# Shaping a minibinder against a HEAT repeat protein

The surface covered by this binder is mostly helical, with an acidic stretch, exposed aromatic rings and several basic side chains. It belongs to a HEAT repeat domain-containing protein from Pseudomonadota. The binder, 64 residues long, meets it with two helices and the loop between them.

Target sequence: MSGLYEKAEFALRANDSAAFWAALAGVDAHMTAPLLARLLLEDWHEEHEDIVFELGLIGENCATSAIAQAAQKNFEYLVRWGNLEEFQRKCAYALARIGSGDSKVALELMAQQFDTGVSKYAEEGLRHWAVPVKKRG

Starting binder: SVEELRAEVRRAEQRLHTLTTVFAGRSEPGFDGSPASGKSAEEFAAKVRAQIATIRREIEEELA

This is the structural model for those sequences.
């Protein structure tokens, strides 16, 4: 446990995506959610869509605040490639999949933003609220 | 600038590596857990490869 956080923390401070993912290799996904949430808010990488999707699959409420914050950020590469609204939609879906009281409040606050991509996807997320991912065994 | 474009290539290449190793085989499910929209890590990787190719062409144009 402490070795995981120590290695991941070092990678975050070094802006080293490869070392970060190496530290998480083989670790139970629920244990990784706090670290993924921290990486989600960093602007030195281009992995935000992949991270936010993973956080939605993990479904841990600890990521709720970070996802809501990330939805408000205009990451330059997402703007450049025309993917900012798709990212905002993924943030809303991740919050809906988390399905916590906190994530519902986050979606409600996002939906109150006037005439933005964030608000329309937050409304979409609320319409689909708390549909858990079914795993096929 | 060329240096900014080269940094962009490096970040895109790192994302591509992550998609093809950490997220290999992943598909994007819909809200109900269905893979209805159906995008896979391979499809995202293809988009990133196209972006890298575009950036490399921009570098060549700047150096010409």

All structures and outcomes here are computed rather than measured, so experiments might show different effects on binding. Each design mutates the running best, initially the starting binder, and is compared with it.

## Design 1: L19P/Q51L

Binder Leu19, in the first helix, rests against target Asp50, while Gln51, in the second helix, lies against target Trp81. With L19P/Q51L, the modelled interaction gets much weaker.

The binder can no longer be placed reliably on the target. Proline lacks the backbone amide hydrogen that a helix needs, so a distorted first helix is a likely cause, although Q51L may contribute.

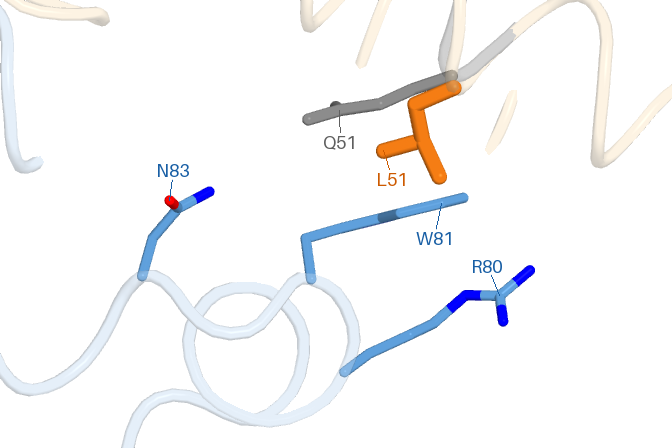
Q51L, overlaid on the earlier pose near target Arg80, Trp81 and Asn83, with the old side chain gray, the new one orange and target residues blue. Each close-up shows one of several predicted models, with close polar atoms joined by dashes; a bond that most other predictions lack is treated as absent in the text.

## Design 2: T18R/E28I

Thr18, in the binder's first helix, touches target Trp21 and hydrogen-bonds to target Glu47. Glu28, in the binder's loop, contacts target Phe53 and forms a salt bridge with target Lys90, close to the like charge of target Glu86. T18R/E28I is computed to be strongly unfavorable.

No dependable binding arrangement emerges. Arginine may be too long for the threonine's place, and isoleucine cannot keep the salt bridge, but the two effects cannot be separated.

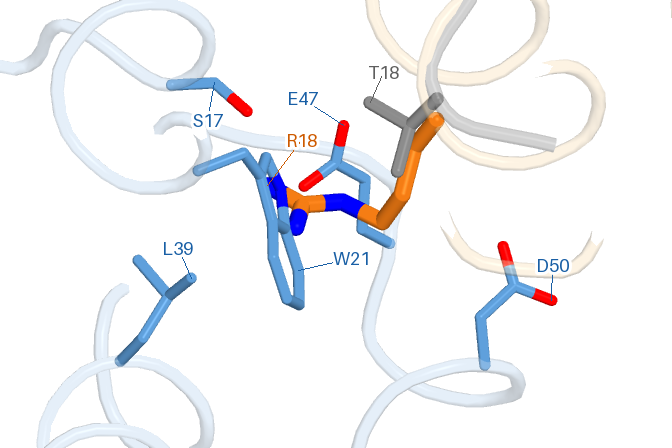
T18R, overlaid on the earlier pose near target Ser17, Trp21, Glu47 and Asp50.

## Design 3: R11V/Q14K

In the binder's first helix, Arg11 forms a salt bridge with target Glu46, and Gln14 sits against target Ser17 and Ala18. R11V/Q14K comes out far behind in the prediction.

Val11 touches target His45 and Glu46, while Lys14 only grazes target Ser17 and Glu47. Losing the charge pair at position 11 is a plausible cost, and new contacts from the second helix to target Glu86 and Lys90 do not rescue the design.

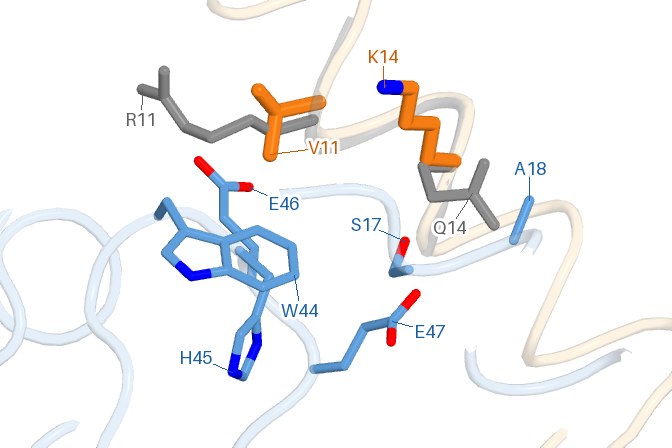
R11V/Q14K beside target Ser17, Ala18, His45, Glu46 and Glu47.

## Design 4: R11H/T54W

Histidine replaces binder Arg11, the partner of target Glu46, and tryptophan replaces second-helix Thr54, which leans on target Trp81. The pair is expected to reduce affinity sharply.

Both new residues touch the same partners, but histidine, shorter and mostly neutral, makes no salt bridge. Binder Glu28 also loses its bridge to target Lys90, and binder Arg26 approaches the like-charged target Arg136. Poorer electrostatics may explain the result, though the bulk of Trp54 could matter too.

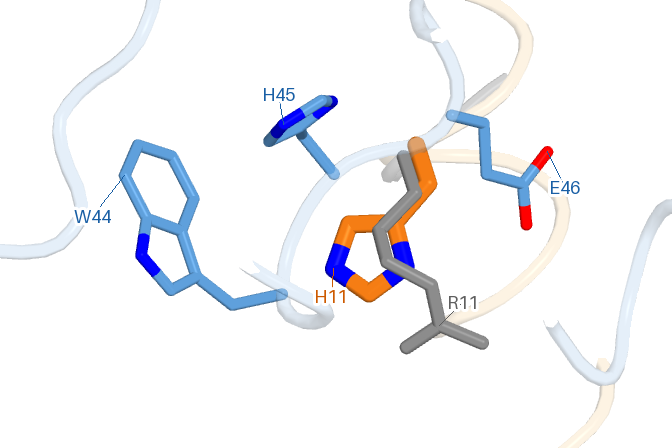
R11H beside target Trp44, His45 and Glu46.

## Design 5: E43A/F44S

Both positions lie in the binder's second helix. Glu43 has no persistent contact with the target, and Phe44 merely brushes target Glu86 and Lys90. With E43A/F44S the modelled interaction gets stronger, and this design becomes the running best.

Neither new residue holds a contact, so the effect appears indirect. In the binder's loop, Glu28 now reaches target Leu57, Ser37 meets target Tyr93, and Lys39 meets target Asp50. Meanwhile binder Leu19 leaves target Asp50, binder Pro29 leaves target Phe53, and the Glu28 bridge to target Lys90 disappears. Smaller side chains may let the loop settle differently, but neither mutation can be credited alone.

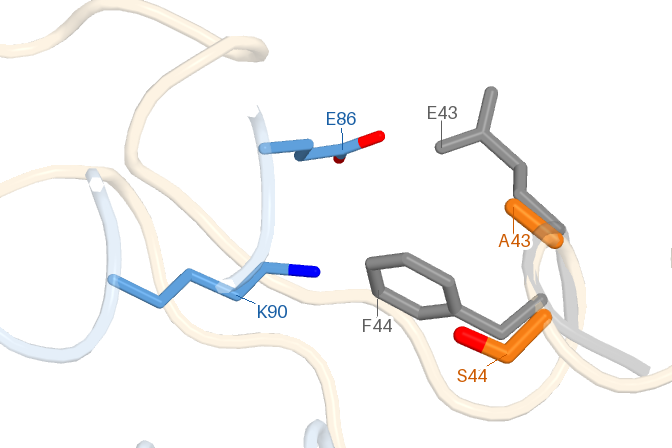
E43A/F44S with target Glu86 and Lys90.

## Design 6: F31Y/I55Q

Binder Phe31, in the loop, now lies among target Tyr93, Arg97, His128 and Val131. Ile55, in the second helix, touches target Trp81. F31Y/I55Q is computed to be unfavorable.

Tyr31 keeps target Tyr93 and hydrogen-bonds to target Arg97, but leaves His128 and Val131, and the binder shifts. Gln55 still touches target Trp81. The added hydroxyl may draw the ring out of position, or polar glutamine may cover the tryptophan less well than isoleucine.

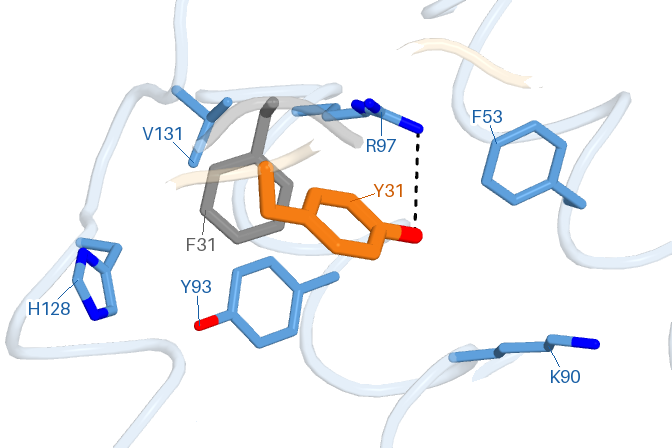
F31Y among target Tyr93, Arg97, His128 and Val131.

## Design 7: R15E/T18G

Arg15, in the binder's first helix, lies along target Glu46 and Glu47 and forms a salt bridge with target Asp50. One turn away, binder Thr18 contacts target Trp21 and Glu47. In the prediction, R15E/T18G comes out far behind.

The binder's placement becomes uncertain. Glutamate would probably be repelled by this acidic stretch, while glycine removes the threonine's hydrogen bond and tends to destabilize helices. Either could be responsible.

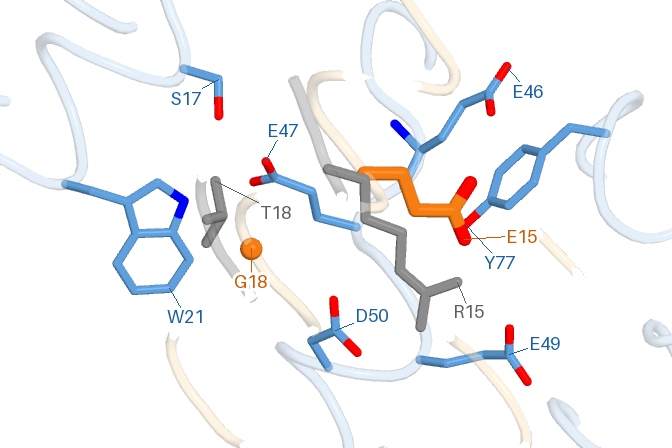
R15E/T18G, overlaid on the earlier pose near target Trp21, Glu46, Glu47, Glu49 and Asp50.

## Design 8: Q14W/T18L

These mutations enlarge binder Gln14, next to target Ser17 and Ala18, and binder Thr18, which touches target Trp21 and hydrogen-bonds to target Glu47. The modelled interaction gets weaker.

Trp14 adds hydrogen bonds to target Ser17 and Glu47, while Leu18 keeps the threonine's neighbors without its hydrogen bond. The binder moves, and its Arg15 no longer lies against target Glu46 and Glu47. The combined bulk may displace the first helix.

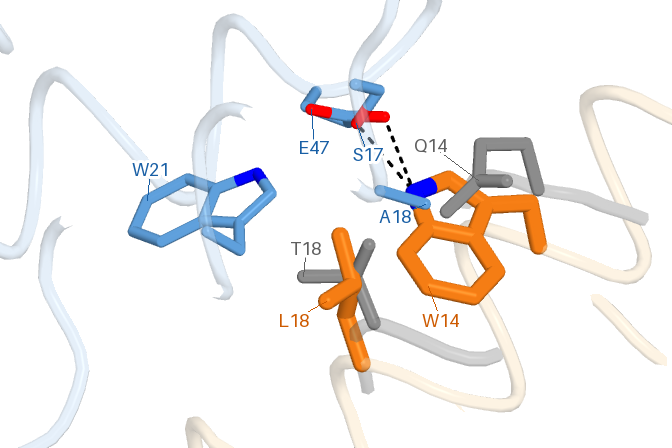
Q14W/T18L beside target Ser17, Ala18, Trp21 and Glu47.

## Design 9: R11H

Binder Arg11, salt-bridged to target Glu46, again becomes histidine, this time as the sole mutation. R11H is expected to reduce affinity.

His11 still touches the glutamate but does not pair with its charge, and binder Arg26 again nears target Arg136. This supports the inference that the salt bridge matters, consistent with designs 3 and 4.

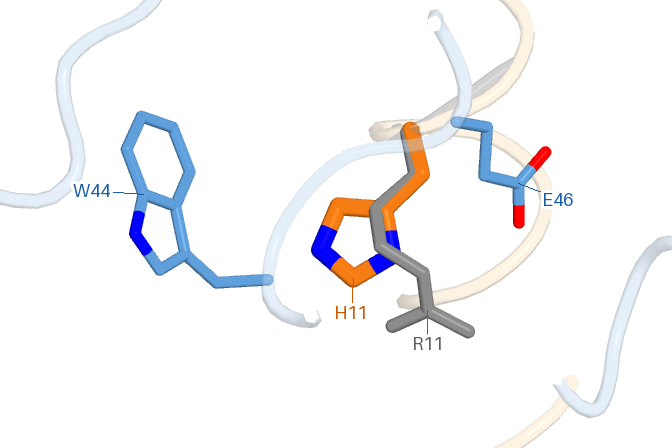
R11H beside target Trp44 and Glu46.

## Design 10: Q14E

Q14E puts a negative charge where binder Gln14 meets target Ser17 and Ala18. The prediction is essentially unchanged, and the mutation is not carried forward.

Glu14 makes only glancing contact with target Ser17 and Glu47. An acid is probably tolerated here because the position sits at the rim of the interface, where it can face water.

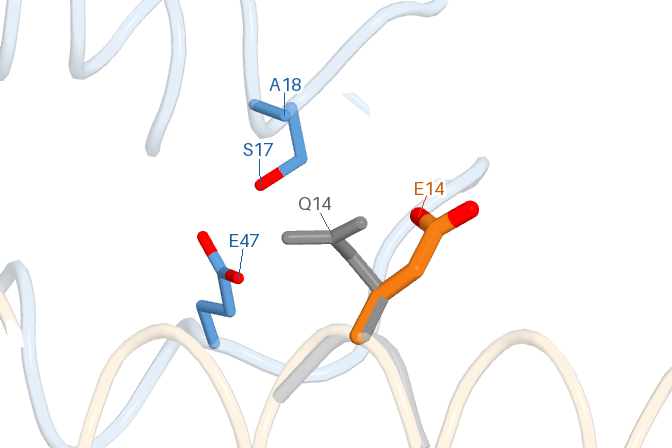
Q14E beside target Ser17, Ala18 and Glu47.

## Design 11: T54Y

Binder Thr54, resting on target Trp81, becomes tyrosine. T54Y comes out about level in the prediction, so the running best keeps threonine.

Tyr54 touches the same tryptophan and finds no new partner. The position evidently has room for this ring, but the extra surface seems to add little.

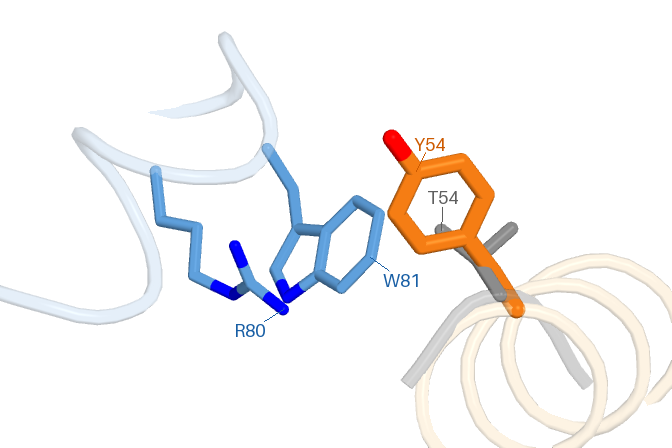
T54Y beside target Arg80 and Trp81.

## Design 12: Q14I

A branched, nonpolar side chain replaces binder Gln14 beside target Ser17 and Ala18. Q14I is computed to be roughly neutral and is not kept.

Ile14 skims target Ser17 and Glu47, and binder Arg15 gains a hydrogen bond to the backbone of target Glu46. With both glutamate and isoleucine tolerated, position 14 probably contributes little. That points toward the accompanying mutations in designs 3 and 8, without clearing lysine or tryptophan.

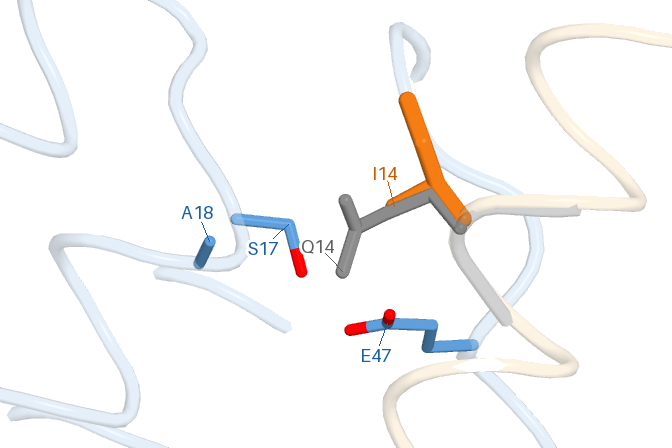
Q14I beside target Ser17, Ala18 and Glu47.

## Design 13: V22T/Q51H

Each of these binder residues touches a target tryptophan: Val22 in the first helix meets Trp21, and Gln51 in the second meets Trp81. V22T/Q51H comes out behind in the prediction.

Both contacts survive, but the binder shifts and its loop gives up the contacts with target Leu57, Tyr93 and Asp50 gained in design 5. A changed fit against either tryptophan may be passed along to the loop, though the contacts do not show which mutation is responsible.

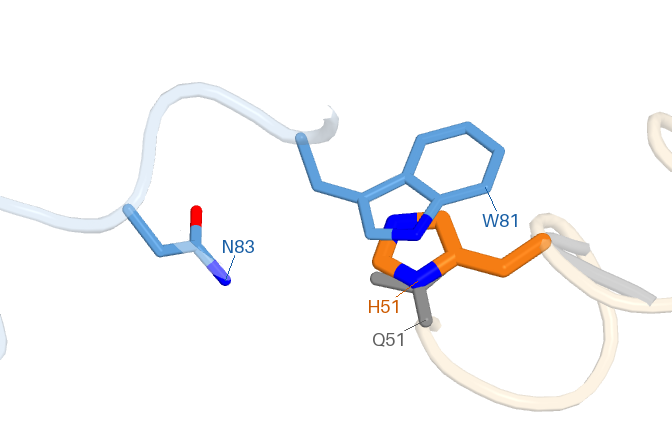
Q51H beside target Trp81 and Asn83.

## Design 14: K39W

Lys39, in the binder's loop, lies against target Phe53 and forms a salt bridge with target Asp50. K39W is expected to enhance affinity, and it joins E43A/F44S in the running best.

Trp39 hydrogen-bonds to target Asp50 and presses against target Phe53 and Lys90. Along the binder's loop, the Pro29 backbone gains a hydrogen bond to target Tyr93 as Ser37 leaves it, and Phe31 reaches target Glu124. Binder Arg15 also bonds to the backbone of target Glu46. Tryptophan probably suits this mixed site because its ring NH satisfies the acid while its broad face covers nonpolar surface.

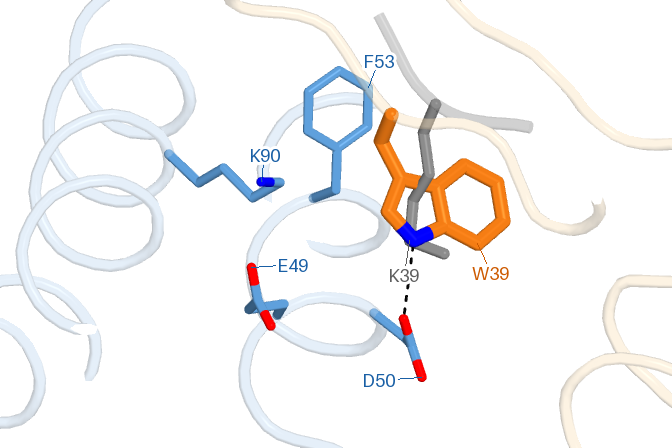
K39W among target Glu49, Asp50, Phe53 and Lys90.

## Design 15: E28D

E28D shortens binder Glu28, which now rests on target Phe53 and Leu57, while preserving its charge. The modelled interaction stays about as strong, and the running best is unchanged.

Asp28 keeps target Phe53, hydrogen-bonds to target Tyr93 and forms a salt bridge with target Arg97. Among other rearrangements, binder Pro29 loses its bond to target Tyr93 and binder Trp39 leaves target Lys90. Gains and losses appear to cancel.

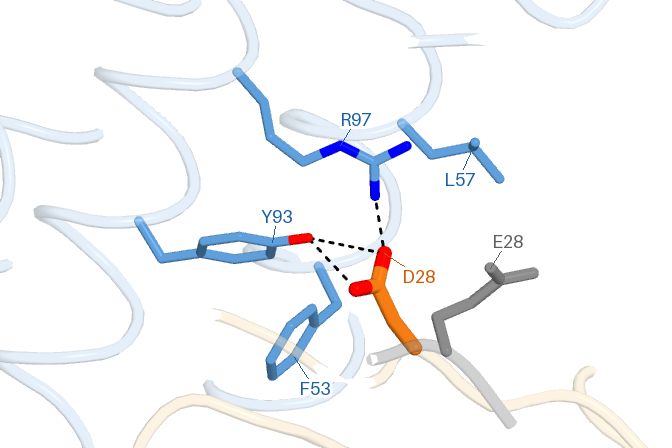
E28D among target Phe53, Leu57, Tyr93 and Arg97.

## Design 16: T18K/G30V

Binder Thr18 touches target Trp21 and hydrogen-bonds to target Glu47, while Gly30, in the binder's loop, scarcely reaches target Tyr93. T18K/G30V is computed to be highly unfavorable.

Lys18 keeps target Trp21, hydrogen-bonds to target Ser17 and pairs with target Glu47, and Val30 remains a marginal contact. These contacts do not explain the result. Lysine may be costly to hold in place, or valine may strain a loop shape that glycine adopts easily.

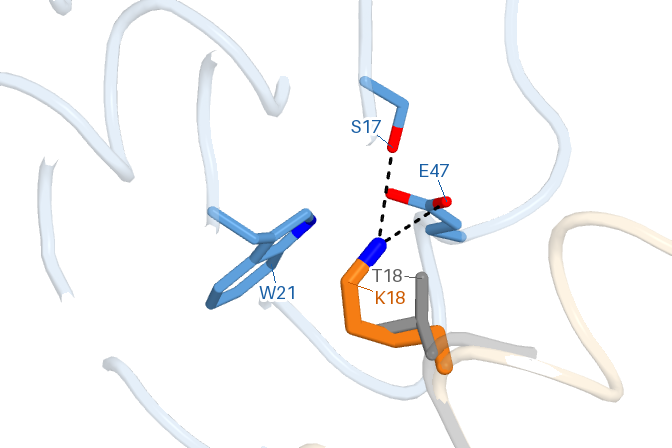
T18K beside target Ser17, Trp21 and Glu47.

## The overall best design

Design 14, carrying K39W/E43A/F44S, is the best overall. It comes out far ahead of the starting binder in the prediction, and its interface is modelled with confidence.

Final binder: SVEELRAEVRRAEQRLHTLTTVFAGRSEPGFDGSPASGWSAEASAAKVRAQIATIRREIEEELA

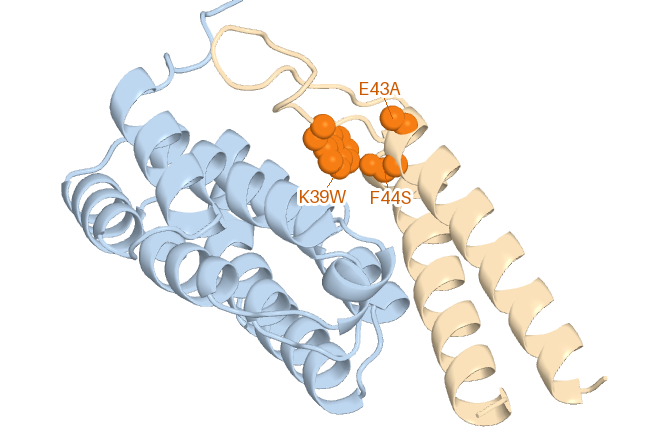
The final complex, with the target pale blue, the binder pale orange and the side chains of K39W/E43A/F44S as orange spheres.

## What this target wants from a binder

Along the binder's first helix, the predictions favor arginines at 11 and 15, facing target Glu46, Glu49 and Asp50. Only Arg11 is tested by itself. Beside them, binder Thr18, Val22 and Phe23 cover target Trp21. A small hydrogen-bonding residue appears to suit position 18, although every replacement there comes with a second mutation.

In the loop, the predictions favor tryptophan at 39, spanning target Asp50, Phe53 and Lys90, and the small Ala43/Ser44 pair in the adjoining helix. Binder Phe31 provides an aromatic contact with target Tyr93 and His128, and either acidic residue serves at 28. On the second helix, Gln51, Thr54 and Ile55 surround target Trp81, while binder Glu8 and Glu58 pair with target Arg80. Position 14 accepts glutamate or isoleucine, and 54 accepts tyrosine, without predicted gain.

The predictions disfavor giving up the salt bridge at 11. On the less direct evidence of paired mutations, they also argue against proline or glycine in the first helix, an acid at 15, larger residues at 18, valine at 30, and added polarity at 22, 31 or 55.